# Fitting a nanobody to a VOC family protein

How do you grip a surface where greasy side chains sit among charges and exposed backbone? Covering the hydrophobic patches pays, but every polar group buried along the way needs a partner to replace its water. That is the problem a nanobody faces on this target, a VOC family protein from Actinomycetes.

Target sequence: MARLHDIVIDCARPAVTARFWAAALDGYAVAPYDDAELARLRALGIAGPEDDPTVLVEPRGVGPRLWCRLVPEPKRTRNRLHLDLVSPAPP

Starting nanobody: QVQLQESGGGLVQAGGSLRLSCAASGSISLIVGMGWYRQAPGKEREFVAGIFSNGKTNYADSVKGRFTISRDNDTVYLQMNSLKPEDTAVYYCAALSFQGVRPYHLEIYWGQGTQVTVSS

Predicted complex (target, then binder):
């Protein structure tokens, strides 16, 4: 039986969408930006967290991670959903 | 993979203008941003300008008001006005793309560079 590992949400404003879901879902928060994450953004030419094209919303406990990512083609959004599944280990 | 081809570099006198172009090809459906970096001799590569798929633009402070980035389909342009000798550098096109296998991971792709030389 597969387990839900990641949910990927395509959106126009990842940081805004991530804050929305962190507020809407009990037990979830936007992942913090430490110095390593800020260095990663600079290496990719991203001005700061508000412009991060892929923002993580993580559970405090058990649950799938949510990734809010910038839609590659700016269209009328369909709020596209991408699922990433992890199979359980065999007995 | 993403291939980037720059054009439009050259020699220009101070105060002049140039327009750089960069065409993206290959696996381009996951590109979320394109932009320009530059590297002068003896210096580290620095960000110049970028445009994201949602239309947001960013500029380095040193070029604000003089350079304009724009996009038409898979081609990005850098209009460079009021050029100064300190703008002399190799200009690199860059593309920021998601990966198909791990759809939340980002990769940056680089062009080969085009020389811009601004003479006094």
């Amino acid at each position: 039986m597969a387990r839900l590992h990641d949910i990927v949400i395509d959106c126009a404003r990842p940081a805004v969408t991530a804050r929305f879901w962190a507020a809407a879902l009990d037990g979830y928060a936007v992942a913090p930006y430490d110095d390593a994450e800020l260095a990663r953004l600079r290496a990719l030419g991203i001005a700061g967290p508000e412009d991060d094209p892929t923002v993580l919303v993580e559970p405090r406990g058990v649950g799938p991670r949510l990734w809010c990512r910038l839609v590659p083609e700016p269209k009328r959004t369909r709020n596209r959903l991408h699922l990433d599944l992890v199979s359980p280990a065999p007995p | 993979q993403v291939q980037l081809q720059e054009s439009g570099g050259g020699l220009v006198q101070a105060g002049g203008s140039l327009r750089l172009s960069c065409a993206a090809s290959g696996s381009i459906s996951l590109i979320v941003g394109m932009g320009w970096y530059r590297q002068a001799p003896g210096k580290e590569r620095e960000f110049v300008a970028g445009i994201f798929s949602n239309g947001k633009t960013n500029y380095a402070d040193s070029v604000k008001g003089r350079f304009t980035i724009s996009r038409d389909n898979d081609t990005v342009y850098l209009q460079m006005n009021s050029l100064k000798p300190e703008d002399t550098a190799v200009y690199y096109c860059a593309a920021l793309s998601f990966q198909g296998v791990r759809p939340y991971h980002l990769e940056i792709y680089w062009g080969q560079g085009t020389q811009v030389t601004v003479s006094s």

All structures and outcomes here come from computed predictions, not from measurements of binding. Numbering runs sequentially along each chain rather than following an antibody scheme, and residues are the binder's unless marked as the target's.

## The CDR loops and the target's Leu70 and Leu44 patches

With V32I and S53M, the binder's predicted hold loosens sharply. Val32 in CDR1 originally rests on target Leu70 and Pro72, while Ser53 in CDR2 hydrogen-bonds to the backbone of target Val71. Methionine lacks serine's hydroxyl, which may matter, but the variant has no reliable placement to inspect.

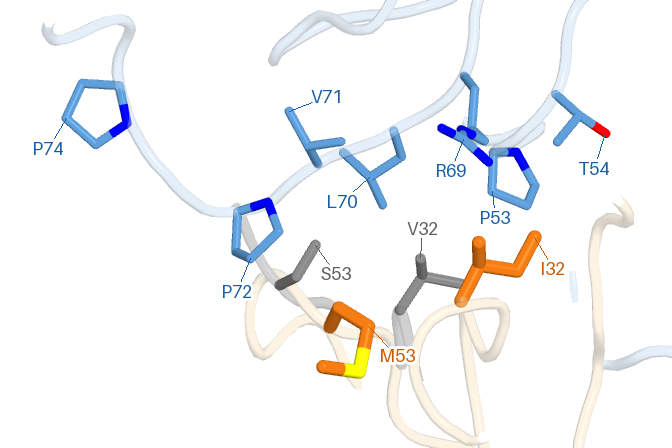
V32I and S53M near target Leu70, Val71 and Pro72, with old side chains gray, new ones orange and target residues blue. These views use one predicted model apiece and draw its polar contacts as dashes; a bond that most other predictions lack is treated as absent in the text.

The next step, G33L with I108R, is predicted to bind better. Leu33 brushes target Leu44, Gly45 and Ile46, where glycine makes no lasting contact. In CDR3, Arg108 keeps isoleucine's packing against target Leu44 and adds a hydrogen bond to the backbone of target Ala43, a natural pairing for a long stem with a polar tip. Although Asn54 loses its bond to target Ala12, both changes carry forward.

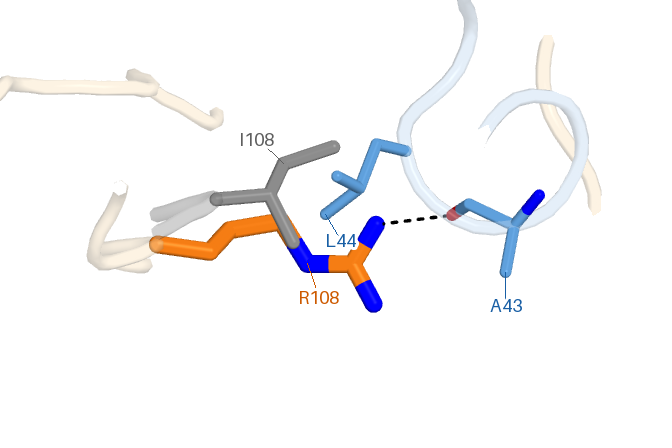
I108R beside target Ala43 and Leu44.

Against the best design so far, L30V, V32F, F52V and N54D greatly lower predicted affinity. No dependable complex emerges. Phenylalanine may crowd Val32's place on target Pro53 and Leu70, while valine may fall short of target Ile46 and Asp51, which Phe52 covers.

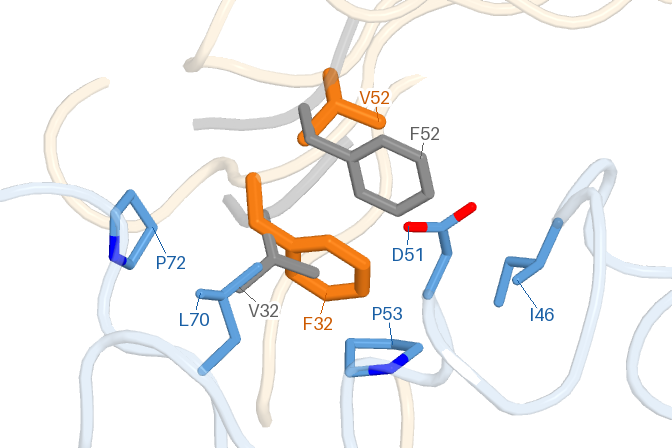
V32F and F52V among target Ile46, Asp51, Pro53 and Leu70.

With S29Y, L30F, I31L and R102H, the modelled grip weakens. Phe30 settles against target Pro72, but positions 29 and 31 lose their light touch on it, and position 102 leaves target Asp84. Ser53's bond to target Val71 also disappears, perhaps outweighing the new packing.

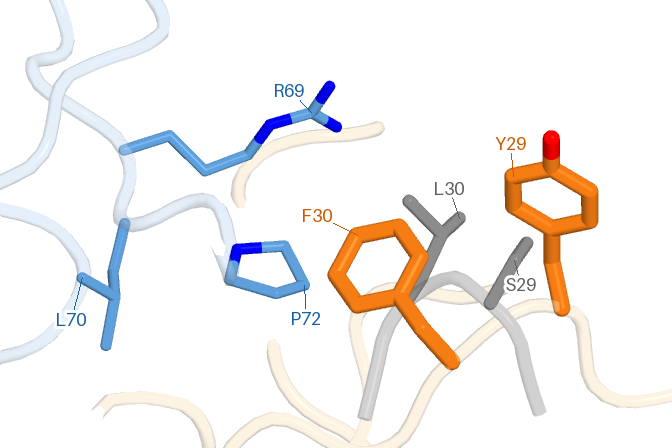
L30F and S29Y near target Arg69, Leu70 and Pro72.

## Phe98 and the surface around target Arg69

The S53G and F98W variant is expected to bind worse. Trp98 retains phenylalanine's contacts with target Pro53, Thr54 and Arg69 and adds a bond to the backbone of target Leu70. But Gly53 lets go of target Val71 and Pro72, and Tyr104 loses its bond to target Arg65. One new hydrogen bond does not guarantee a better interface.

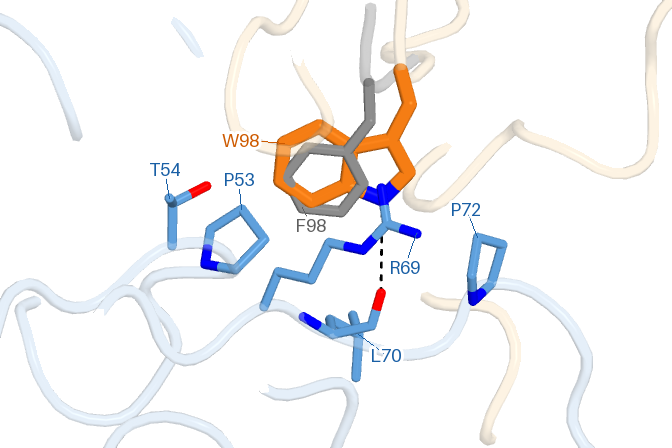
F98W beside target Pro53, Thr54, Arg69 and Leu70.

N54T, F98Y, Y104P and R108Q keep predicted affinity near that of the best design so far. Thr54 leans on target Leu70, and Tyr98, with its added hydroxyl, bonds to target Pro53, Thr54 and Leu70. Pro104 trades tyrosine's bonds to target Asp6, Arg65 and Asp84 for packing on target Val8, Trp67 and Arg69, while Gln108 loses the bond to target Ala43. Gains and losses seem to cancel.

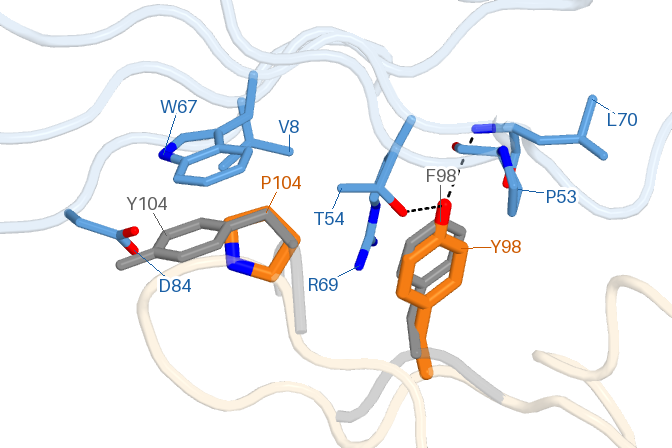
Y104P and F98Y among target Val8, Thr54, Trp67 and Arg69.

With V32I, S53Y, L96N and F98S, the computed hold is far looser. Ile32 and Tyr53 both pack near target Pro72, but the bond to target Val71 is gone. Polar Asn96 only grazes target Leu44, and little Ser98 no longer reaches target Pro53 or Thr54. Lost hydrophobic cover probably contributes, as may Tyr104's broken bonds to target Asp6 and Arg65.

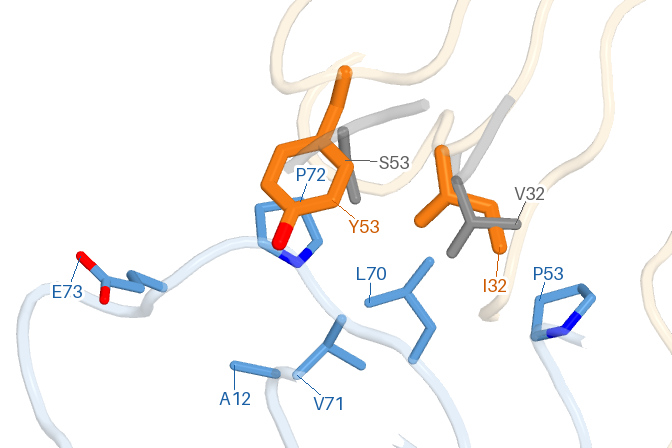
S53Y and V32I near target Pro53, Leu70, Val71 and Pro72.

Combining F52L, N54T, F98Y and P103S gives about the same predicted binding. Leu52 keeps target Asp51 but releases target Ile46, Thr54 meets target Leu70, and Tyr98 again bonds to the target's backbone. Ser103 preserves proline's bond to target Arg69, plausibly because it comes from the binder's main chain. None of these changes is kept.

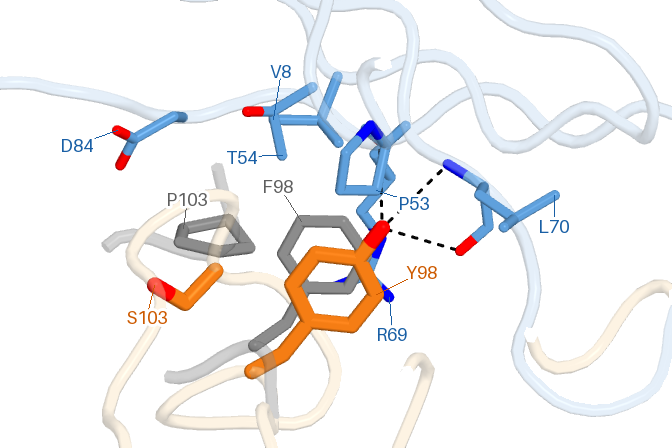
F98Y and P103S among target Val8, Pro53, Arg69 and Leu70.

Relative to the best design so far, L30Y, L33W, F98L and R108Y cut predicted affinity steeply. The binder cannot be placed with confidence, so the cause is unclear. Candidates include extra bulk in CDR1, the loss of Phe98's ring against target Arg69, and the removal of the arginine that bonds to target Ala43.

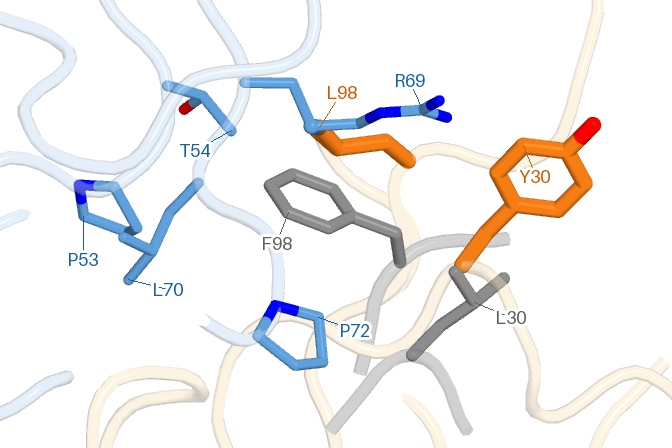
F98L and L30Y near target Thr54, Arg69 and Pro72.

## CDR2 and its neighboring loops

With F52L and V101P, the predicted hold tightens. Leu52 sits against target Asp51 and Leu70, giving up phenylalanine's contact with target Ile46, and Asn58 gains packing on target Ala47. Pro101 loses valine's faint contact with target Asp84, so it may act by stiffening CDR3. Neither change can take sole credit, and both carry forward.

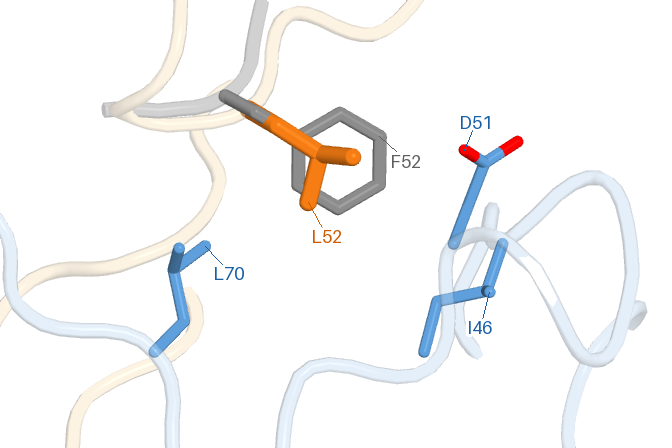
F52L beside target Ile46, Asp51 and Leu70.

The N58L and F98D variant is predicted to bind far worse, with no convincing bound arrangement. Leucine lacks the amide of Asn58, which bonds to the backbone of target Gly45. Aspartate might seem a good partner for target Arg69, but it removes the ring lying against that residue and target Thr54.

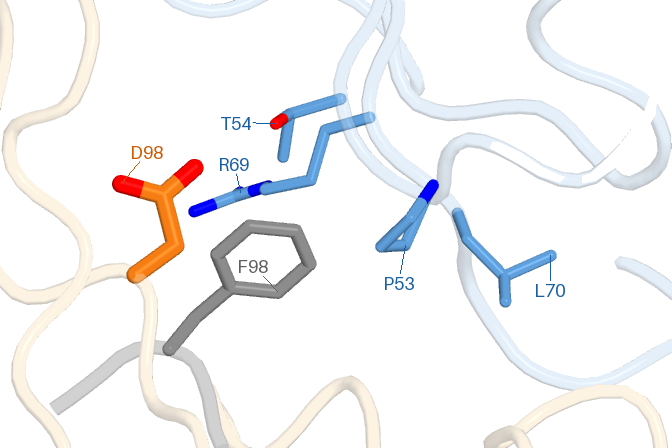
F98D near target Pro53, Thr54, Arg69 and Leu70.

V32I, F98Y, P103S and Y104P leave computed affinity about level with the best design so far, which stays in place. Ile32 swaps target Leu70 for Pro72, Tyr98 bonds to the target's backbone, and Pro101 joins Ser103 in bonding to target Arg69. Pro104 covers target Val8 and Trp67 but forfeits tyrosine's hydrogen bonds, apparently an even trade overall.

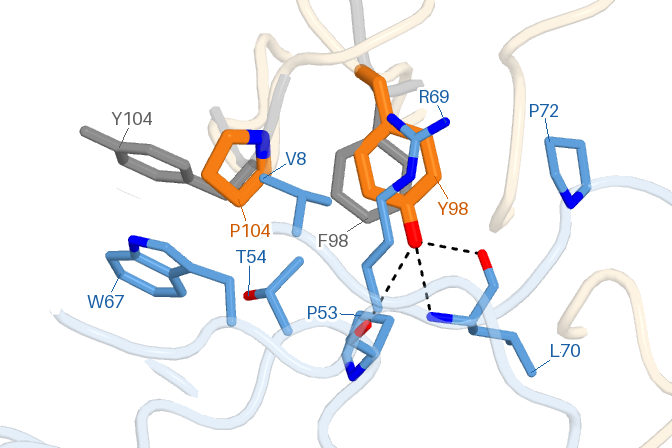
F98Y and Y104P among target Val8, Pro53, Trp67 and Arg69.

With I31Y and V32R, the modelled grip slackens drastically. No trustworthy structure results. Ile31 only skims target Pro72, so a likelier culprit is the long, charged arginine replacing Val32 against hydrophobic target Pro53 and Leu70, though this step cannot separate the two.

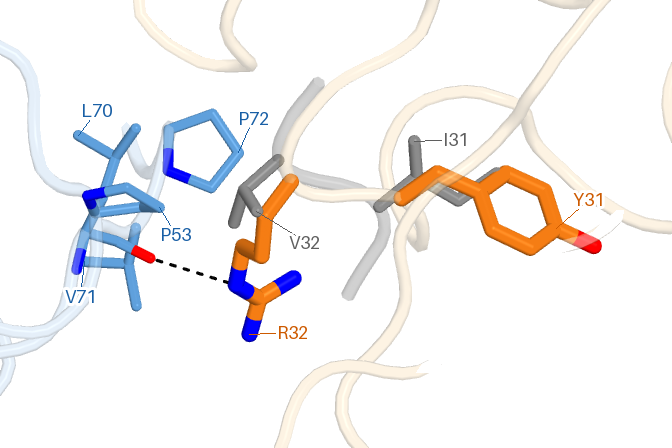
V32R and I31Y near target Pro53, Leu70 and Pro72.

Pairing L52A with N58S is expected to weaken binding. Both shorter side chains lose contact: position 52 with target Asp51 and Leu70, and position 58 with target Gly45 and Ala47. Framework residues Tyr37 and Phe47 also lose contacts, suggesting that this flank needs side chains with some reach.

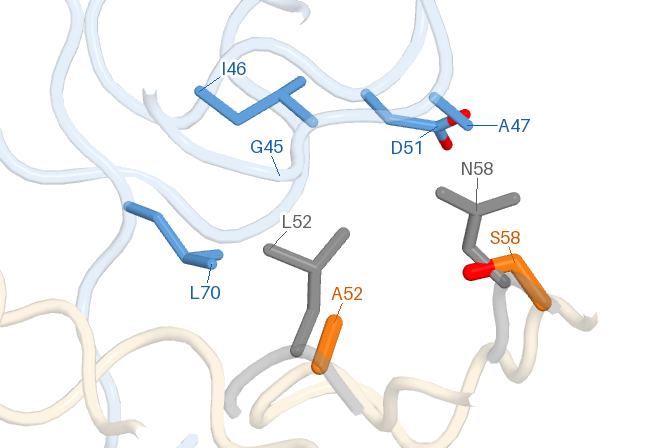
N58S and L52A near target Gly45, Ala47, Asp51 and Leu70.

## CDR3 and the target's strands

Compared with the best design so far, S29T, P103K, Y104D and L106R hold predicted affinity roughly steady and are not kept. The binder shifts: Thr29 and Asp104 have no stable partners, and Lys103 loses the bond to target Arg69. Arg106 engages more than leucine does, bonding to target Thr54 and lying against target Trp67, though repulsion from nearby target Arg40 may offset this.

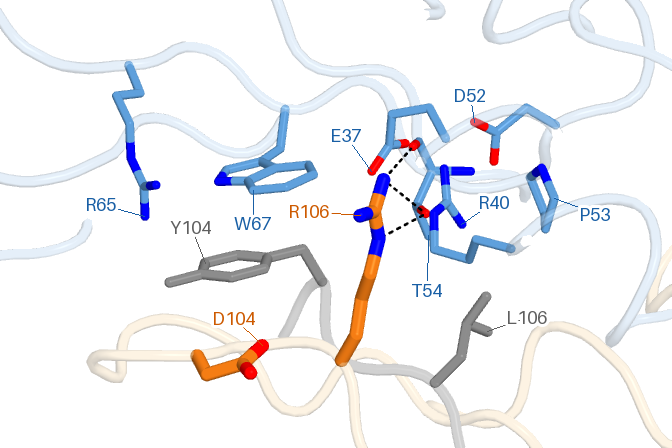
L106R and Y104D among target Arg40, Thr54, Arg65 and Trp67.

With K56S, R102S, P103S and Y104P, the predicted hold grows firmer. Ser56 gives up a salt bridge to target Asp51, and Ser102 makes only glancing contacts. Pro104 sheds tyrosine's bonds to target Asp6 and Arg65, but rests on target Val8 and Trp67 and bonds through its backbone to target Thr54. The backbones of Gly100, Pro101 and Ser103 engage target Arg69, and His105 meets target Trp67. A better-fitting loop may explain the gain, and the changes are kept together.

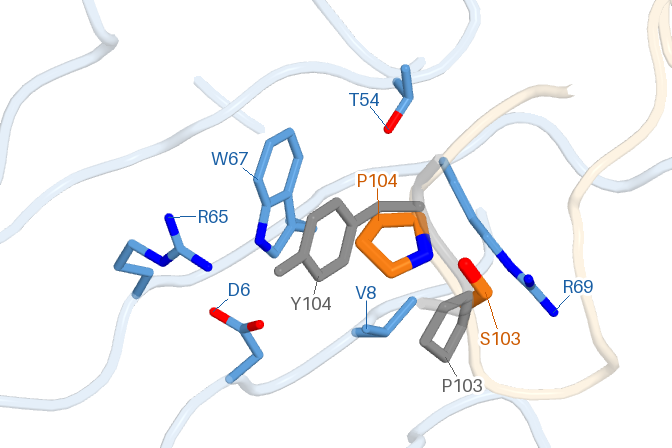
Y104P and P103S among target Val8, Thr54, Trp67 and Arg69.

## What this target wants

The best design overall carries G33L, F52L, K56S, V101P, R102S, P103S, Y104P and I108R. It is predicted to bind far better than the start, with moderate confidence in the modelled interface.

Final nanobody: QVQLQESGGGLVQAGGSLRLSCAASGSISLIVLMGWYRQAPGKEREFVAGILSNGSTNYADSVKGRFTISRDNDTVYLQMNSLKPEDTAVYYCAALSFQGPSSPHLERYWGQGTQVTVSS

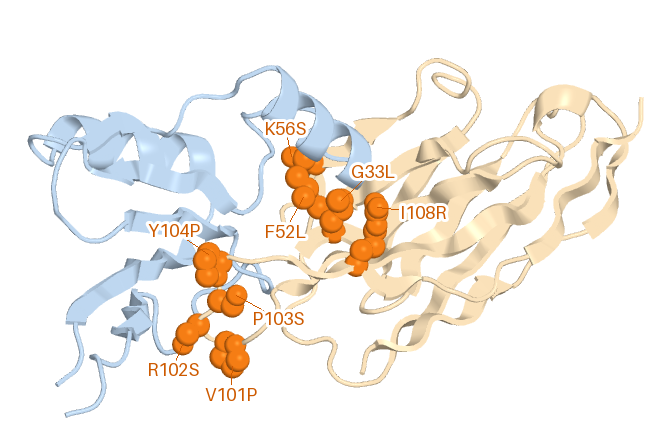
The whole final complex, with the target pale blue, the binder pale orange and side chains that differ from the start as orange spheres.

Because changes always come in groups, preferences at single positions are inferences. The predictions favor compact hydrophobic side chains on the target's greasy patches: Val32 and Leu52 at target Leu70, and Leu96 at target Leu44. They favor Tyr37, Ser53, Asn58 and Arg108 as hydrogen-bond partners for exposed target backbone. In CDR3, they favor phenylalanine at 98, with tyrosine tolerated, followed by a stretch rich in proline and serine that offers its backbone to target Arg69 and sets Pro104 on target Val8 and Trp67.

The predictions disfavor designs that replace Ser53, put phenylalanine or arginine at 32, shorten Leu52 and Asn58 together, or remove the aromatic ring at 98.